# Fitting a minibinder to the KH-like domain of Der

How can one small protein cover exposed hydrophobic side chains while satisfying the hydroxyls, charges and backbone groups around them? That is the problem posed by this site on the KH-like domain of the GTPase Der from Rhodopirellula baltica, where strands are bordered by a polar helix and loops.

The target sequence: SRVSTGELNRILRAAIEQHPPAMYQGRRPKIFYATQVSTEPPTVVVMCSDPKALTHDYQRYLIGWMRDHLPFGEVPIKLYMQQRS

The starting binder, 77 residues long: QYLSESERLRLLLEAAKRVAELFAQLEEKAMDEVVEKVPDVPFDVKKSKHLTEAQIRSLLNEFVREFRALVEAKKAQ

Backbone model:
């Protein structure tokens, strides 16, 4: 399954508003945008300020949120965190 | 002249970095308005083995160019 980039970002921004990532070294990491790069399995890339600040636990939260709110079904979802620069 | 799946993913991730850099030029409010207009990625990484490297790079450059145009238009307003 594929979702539009707009819908993906709307859903992910809702996830962040519900449960923001923890501060890391005095700063809260920013998530700039996300895009789906593959459908089998659904694979999402998230561009962020600091991938190290987005822990595996937080990534698991984002994956669960996407599974609950997007039409990816029960297949594994791959999530990549990518630094902007 | 054909790329592996992992090489196509790498190039797509490089394009995503360029998009993220363009987002960084916008204030947060302006960014929120632009993000929903970002064009979809022009190929599926697993379903694009028929595309040459040149075709992949061309599609990704066009994708970034379209987004740059959105950012520049928003900055002008």
């Amino acid at each position: 399954s594929r979702v539009s980039t707009g819908e993906l970002n709307r859903i992910l921004r809702a996830a962040i508003e519900q449960h923001p990532p923890a501060m890391y070294q005095g700063r809260r990491p920013k998530i700039f945008y996300a895009t789906q790069v593959s459908t089998e399995p659904p694979t999402v890339v998230v561009m962020c300020s600091d991938p190290k600040a987005l822990t595996h636990d937080y990534q698991r939260y984002l994956i669960g949120w996407m599974r609950d709110h997007l039409p990816f079904g029960e297949v594994p979802i791959k999530l990549y965190m990518q630094q902007r620069s | 002249q054909y790329l592996s799946e992992s090489e196509r993913l790498r190039l797509l991730l490089e394009a995503a970095k360029r998009v993220a850099e363009l987002f960084a030029q916008l204030e947060e409010k302006a960014m929120d308005e632009v993000v929903e207009k970002v064009p979809d990625v022009p190929f599926d990484v697993k379903k694009s083995k028929h595309l040459t490297e040149a075709q992949i790079r061309s599609l990704l450059n066009e994708f970034v160019r379209e987004f740059r145009a959105l950012v520049e238009a928003k900055k002008a307003q």

The structures and outcomes here come from a structural model, so they are plausible predictions that no experiment has checked. Each design is compared with the working design, the best so far, and only an improvement replaces it.

## 1. Position 40

What happens if we change Asp40 to Asn in the binder's loop? The modelled interaction is about as strong as before, so the start remains the working design. Both side chains hydrogen-bond to target Thr5 and its backbone, which suggests that this contact needs no charge.

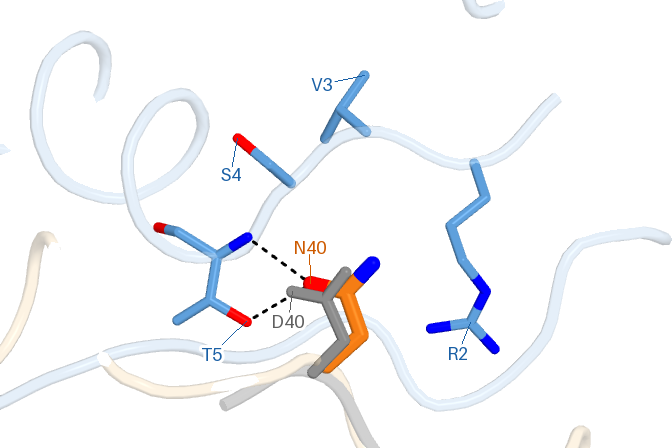
Asp40 to Asn near target Arg2 and Thr5, with the old side chain gray, the new one orange and target residues blue. In every panel, a dashed line is a polar contact in that particular model; the text follows the consensus of the predictions, so the two can differ.

## 2. Positions 19, 44 and 63

What about Val19 to Tyr in helix 1, Asp44 to Gln in the loop and Phe63 to Ile in helix 3? This design underperforms in silico. Val19 lay against target Tyr33, which Phe63 grazed, while Asp44 bonded to target Arg2, Ser38 and Thr39. The new binder cannot be placed reliably, so its contacts offer no explanation.

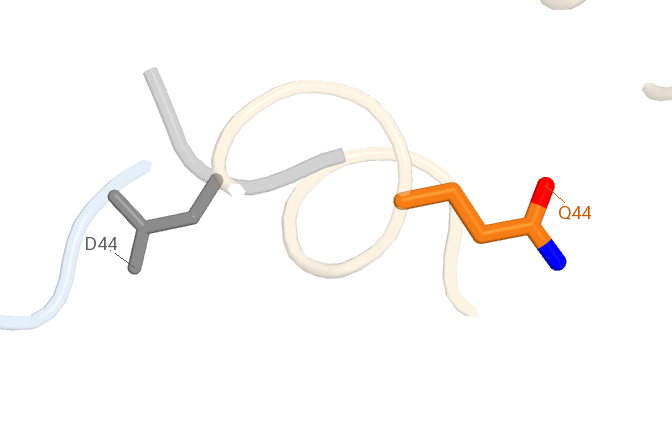
Asp44 to Gln, with the old binder overlaid on the new pose and no target residue within drawing range.

## 3. Positions 16, 24 and 31

How do Ala16 to Trp and Ala24 to Trp in helix 1 fare with Met31 to Tyr in helix 2? They make a poorer predicted binder, of uncertain placement. Ala16 sat near target Tyr33 and Met47, Ala24 against target Arg84, and Met31 near target Phe32. Crowding by the large rings is one possible cause.

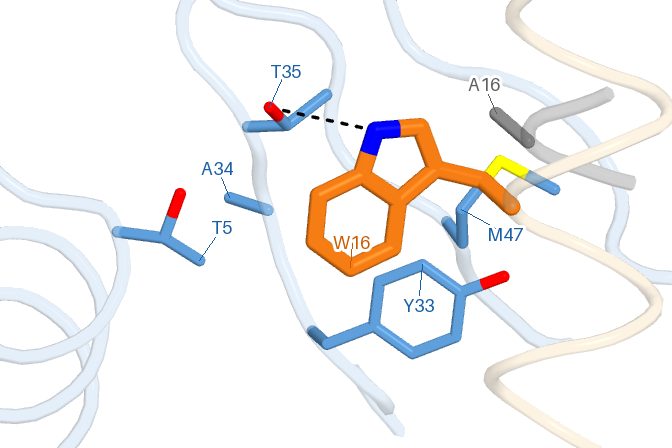
Ala16 to Trp near target Tyr33, Thr35 and Met47.

## 4. Positions 17, 35 and 40

What follows from Lys17 to Asp in helix 1, Val35 to Leu in helix 2 and Asp40 to Asn? The modelled interaction gets far stronger, and this becomes the working design. Lys17 rested on target Gln82, whereas Asp17 meets target Met47 and hydrogen-bonds to Ser85 and its backbone, a role suited to a carboxylate. The longer Leu35 keeps target Asn9 and trades Arg13 for Gly6 and Arg10. Since Asn40 alone was neutral, the other substitutions probably matter more, though their shares are unknown.

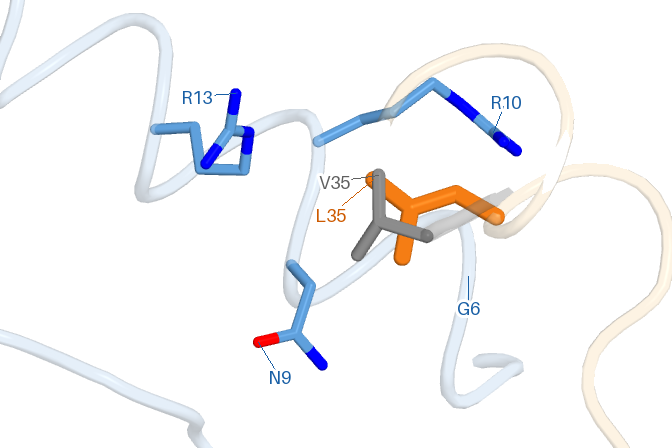
Val35 to Leu near target Gly6, Asn9, Arg10 and Arg13, with the old binder overlaid on the new pose.

## 5. Positions 16, 21 and 44

Where do Ala16 to Leu and Glu21 to Tyr in helix 1, plus Asp44 to His, take us? To a far poorer predicted binder. Leu16 shifts its packing from target Tyr33 and Met47 to Thr35 and Val45, while position 21 stays peripheral. His44 gives up the salt bridge to target Arg2 and the hydrogen bonds to Thr39, plausibly an expensive loss.

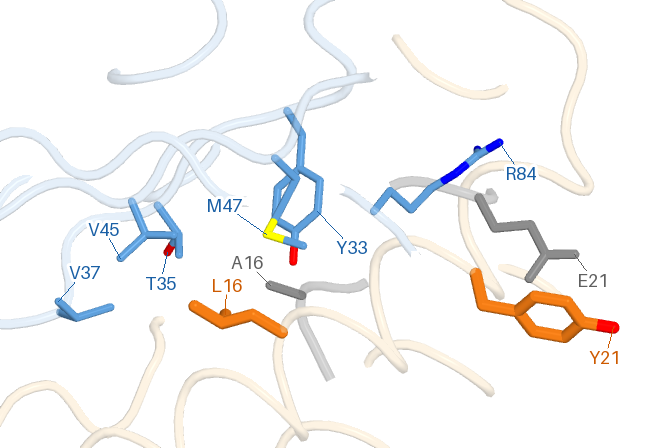
Ala16 to Leu and Glu21 to Tyr, with target Tyr33, Thr35, Val45, Met47 and Arg84.

## 6. Positions 12, 39 and 47

What comes of Leu12 to Val in helix 1, with Pro39 to Ser and Lys47 to Ala in the loop? The modelled interaction weakens. Val12 scarcely reaches target Val37, and position 39 loses its backbone hydrogen bond to target Thr5. Ala47 cannot replace lysine's bonds to target Thr39 and Glu40. Any of these losses could contribute.

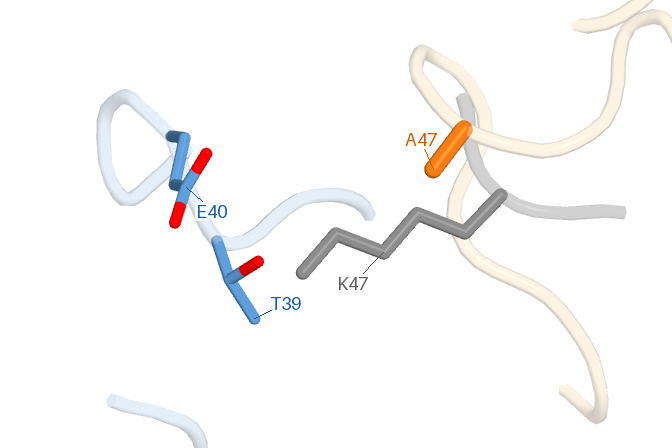
Lys47 to Ala beside target Thr39 and Glu40.

## 7. Positions 13, 43 and 45

How does the binder respond to Leu13 to Trp in helix 1, with Phe43 to Lys and Val45 to Thr in the loop? It underperforms badly in silico, leaving no trustworthy structure. Leu13 had touched target Val45, Phe43 had skimmed target Arg2, and the binder's own Val45 had paired backbones with target Val37. Disturbed hydrophobic packing is a reasonable guess.

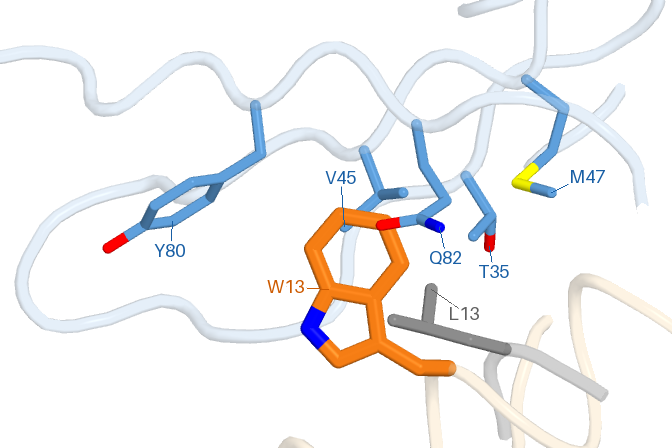
Leu13 to Trp near target Val45, Met47, Tyr80 and Gln82.

## 8. Positions 24, 31 and 41

What would you expect from Ala24 to Val, Met31 to Tyr and, in the loop, Val41 to Tyr? Predicted binding is weaker. Positions 24 and 31 keep their target partners, Phe32 and Arg13. Tyr41 reaches target Tyr33 and Thr35, while binder Ala16 and Phe23 lose Tyr33, so the new ring may compete with helix 1.

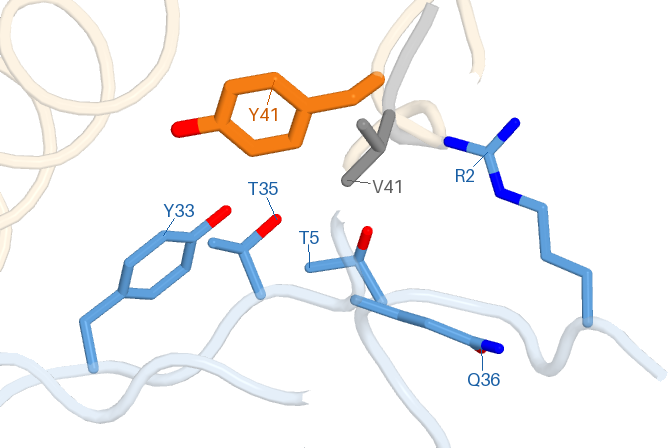
Val41 to Tyr near target Arg2, Thr5, Tyr33 and Thr35.

## 9. Positions 39, 46 and 67

And Pro39 to His and Lys46 to Phe in the loop, with Phe67 to Leu in helix 3? The modelled interaction becomes much weaker. Phe46 adds target Val37 to its Ser38 contact, but His39 loses target Thr5, Leu67 has no lasting partner, and the binder shifts. Perhaps proline's rigidity helped shape the loop.

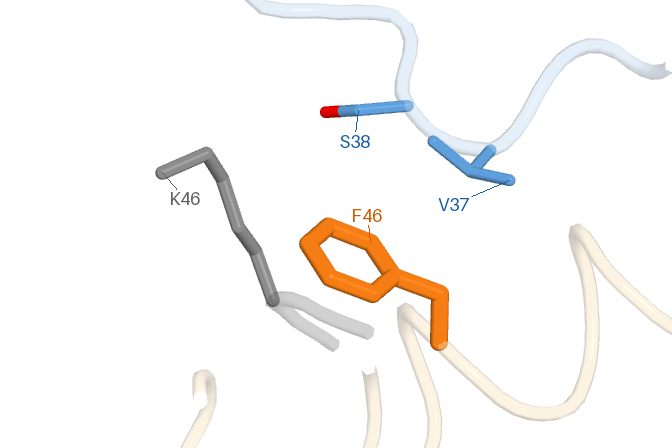
Lys46 to Phe near target Val37 and Ser38, with the old binder overlaid on the new pose.

## 10. Positions 23, 28 and 46

What is the effect of Phe23 to Leu in helix 1, Glu28 to Asp in helix 2 and Lys46 to Ser? The design performs about the same in silico and is set aside. Leu23 still covers target Tyr33, Asp28 moves its salt bridge from target Arg13 to Lys30, and Ser46 hydrogen-bonds to target Ser38, where lysine had rested. These look like even exchanges.

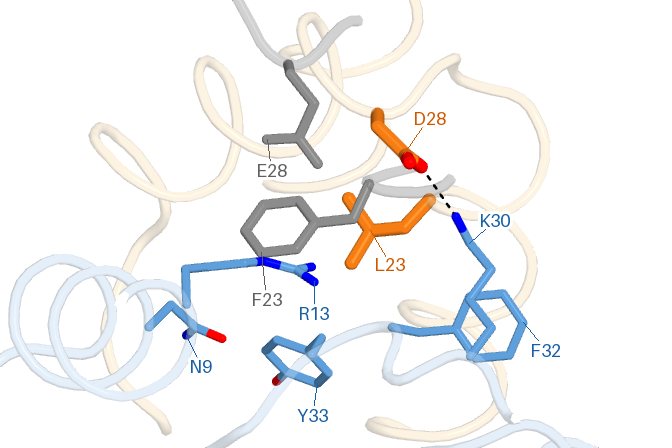
Phe23 to Leu and Glu28 to Asp, with target Arg13, Lys30 and Tyr33.

## 11. Position 19

What does Val19 to Ile do alone? It gives a better predicted binder, our new working design. Both residues lie against target Tyr33, and the extra carbon may improve the fit. Binder Phe67 also settles against that ring, and binder Asp32 forms a salt bridge with target Arg13, so the benefit could be indirect.

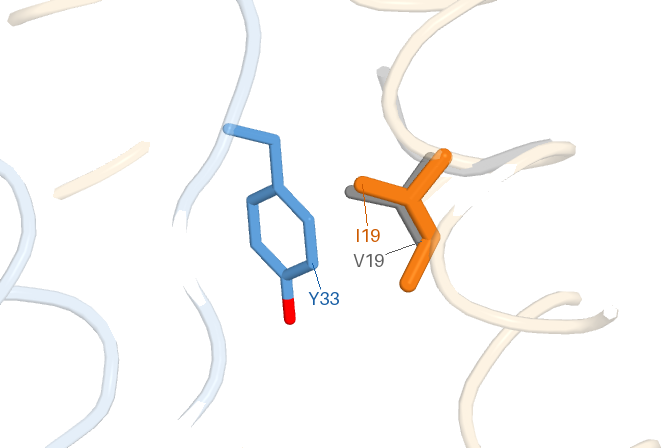
Val19 to Ile beside target Tyr33.

## 12. Positions 13, 32 and 41

How about Leu13 to Ile, Val41 to Met and, in helix 2, Asp32 to Gln? Together they underperform in silico. Ile13 keeps target Val45 and adds Gln82, and Met41 meets target Thr35. Neutral Gln32 touches target Arg13 but cannot form aspartate's salt bridge, which may outweigh the added packing.

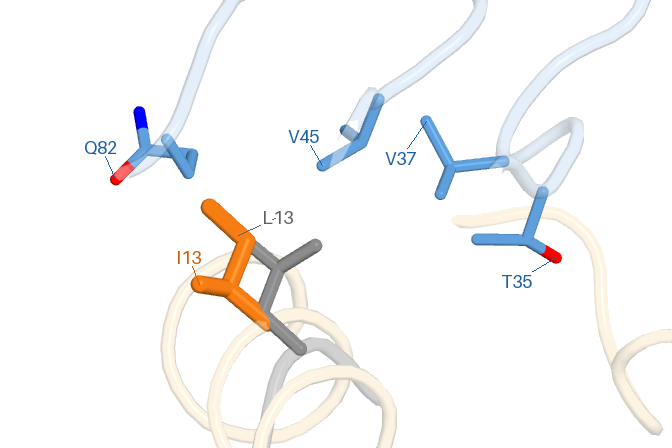
Leu13 to Ile near target Thr35, Val37, Val45 and Gln82.

## 13. Positions 13, 21 and 23

What if Leu13 to Ile comes with Glu21 to Asn and Phe23 to Leu? The modelled interaction strengthens, and all three are carried forward. Ile13 again adds target Gln82, and Leu23 retains target Tyr33. Where Glu21 only brushed target Arg84, Asn21 lies against it and hydrogen-bonds to the backbone of target Ser85. That amide is an appealing explanation, though no design isolates it.

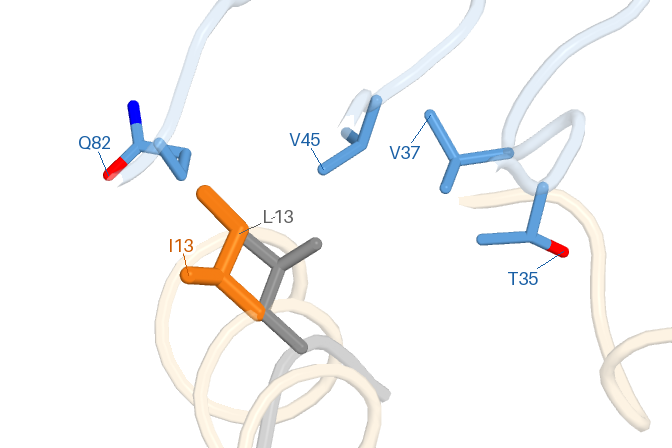
Leu13 to Ile, with target Val45 and Gln82 among its neighbours.

## 14. Positions 16, 32 and 46

How do Ala16 to Met, Asp32 to Gln and Lys46 to Ile compare? They yield a much poorer predicted binder. Met16 adds target Thr35 and Val45, but binder Ile13 loses the latter, hinting at crowding. Gln32 again forfeits the salt bridge to target Arg13, and Ile46 leaves target Ser38 and Pro41.

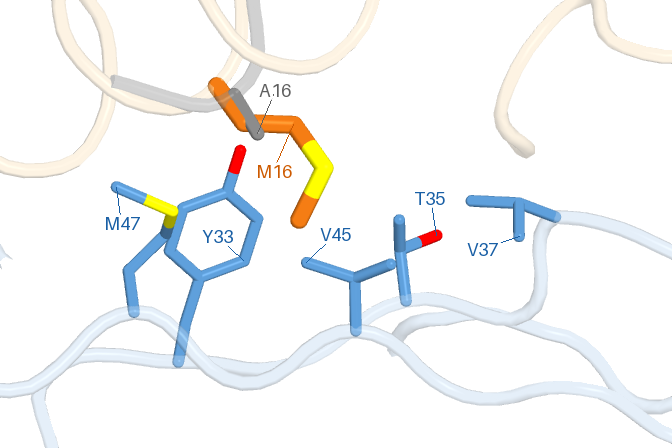
Ala16 to Met among target Tyr33, Thr35, Val45 and Met47.

## 15. Position 19

What happens now with Ile19 to Val? Predicted binding is essentially unchanged, and Ile19 stays. Either residue contacts target Tyr33. Isoleucine's earlier advantage apparently depends on its surroundings, possibly on nearby binder position 23, now leucine.

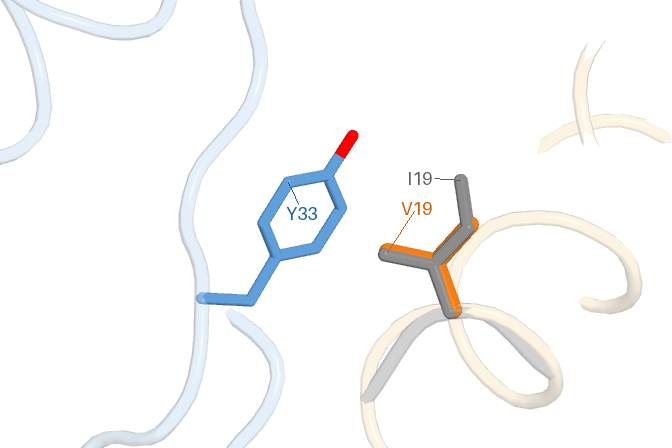
Ile19 to Val beside target Tyr33.

## 16. Positions 12, 31 and 41

What do you predict for Leu12 to Ala, Met31 to Lys and Val41 to Met? This combination outperforms the working design in silico and replaces it. Ala12 largely withdraws from target Val37, while Met41 moves onto it, leaving valine's partner, target Thr35, and making a backbone hydrogen bond with target Arg2. Position 31 goes from faint contacts to none that persist. Flexible methionine may fill the space that Leu12 vacates.

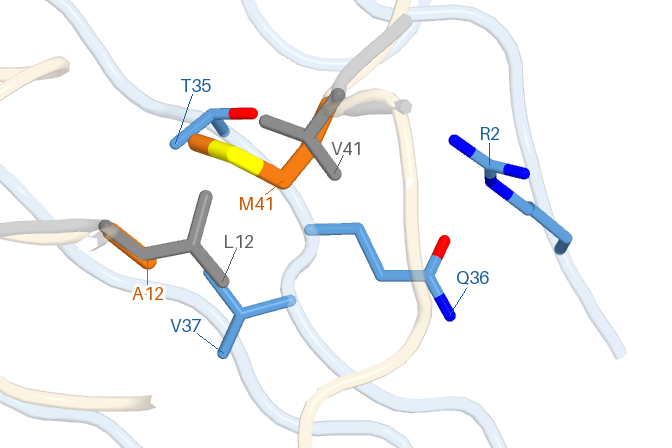
Val41 to Met and Leu12 to Ala near target Arg2, Thr35 and Val37.

## 17. Positions 19, 20 and 41

What results from Ile19 to Tyr and Ala20 to Asp in helix 1, with Met41 to Trp? The modelled interaction gets far weaker. Tyr19 keeps target Tyr33, and Trp41 covers target Thr35 and Val37 but loses the bond to Arg2. Asp20 gains a salt bridge with target Arg84, yet presses its charge against Tyr33 and Met47, where shedding water may cost more than the bridge repays.

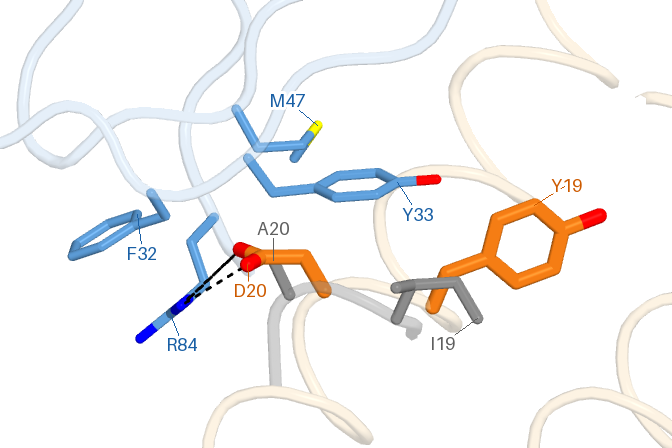
Ala20 to Asp and Ile19 to Tyr near target Phe32, Tyr33, Met47 and Arg84.

## 18. Positions 17, 24 and 45

Where do Asp17 to Gln, Ala24 to Trp and Val45 to Ile lead? The design underperforms in silico. Trp24 gains packing against target Phe32 and Arg84, and Ile45 preserves the pairing with target Val37. However, Gln17 bonds only to the backbone of target Ser85, and binder Asn21 loses its bond there, which may explain the decline.

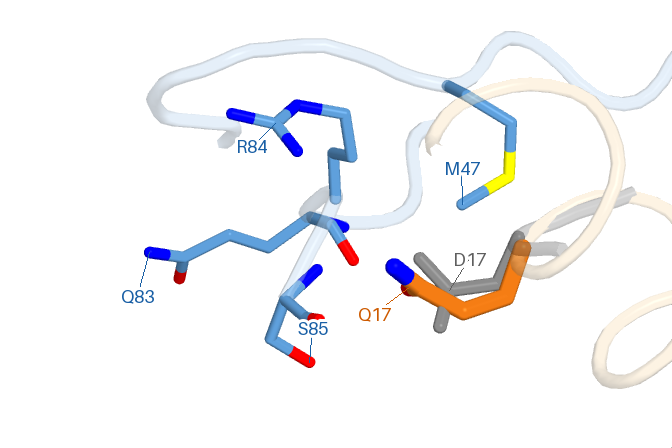
Asp17 to Gln near target Met47, Arg84 and Ser85.

## What this target wants

Design 16 is the best overall, a far better predicted binder than the start: QYLSESERLRLAIEAADRIANLLAQLEEKAKDEVLEKVPNMPFDVKKSKHLTEAQIRSLLNEFVREFRALVEAKKAQ

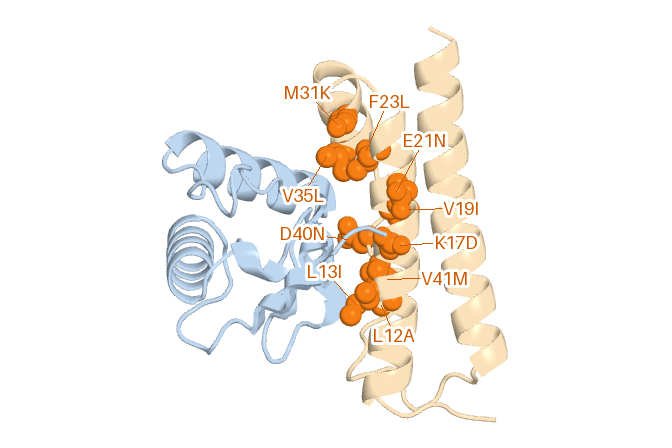
The final complex, with the target pale blue, the binder pale orange and side chains that differ from the start as orange spheres.

Along binder helix 1, the predictions favor moderate hydrophobic side chains at 13, 19 and 23 against target Val45 and Tyr33, alanines at 16 and 20, and short polar Asp17 and Asn21 facing target Ser85. In helix 2, they favor an acidic residue at 32 for target Arg13 and leucine at 35 beside target Asn9.

In the binder's loop, they favor Asn or Asp at 40 for target Thr5, Asp44 for target Ser38 and Thr39, and lysines at 46 and 47 near target Glu40. Target Val37 is served by the backbone pairing of binder Val45 and by binder Met41, accompanied by a small residue at 12.

The predictions argue against bulk at binder position 16, charge at 20, aromatic rings at 13, 19 or 41, and removing the carboxylates at 32 or 44. Most of these preferences are inferred from substitutions made together, so they are firmest as combinations.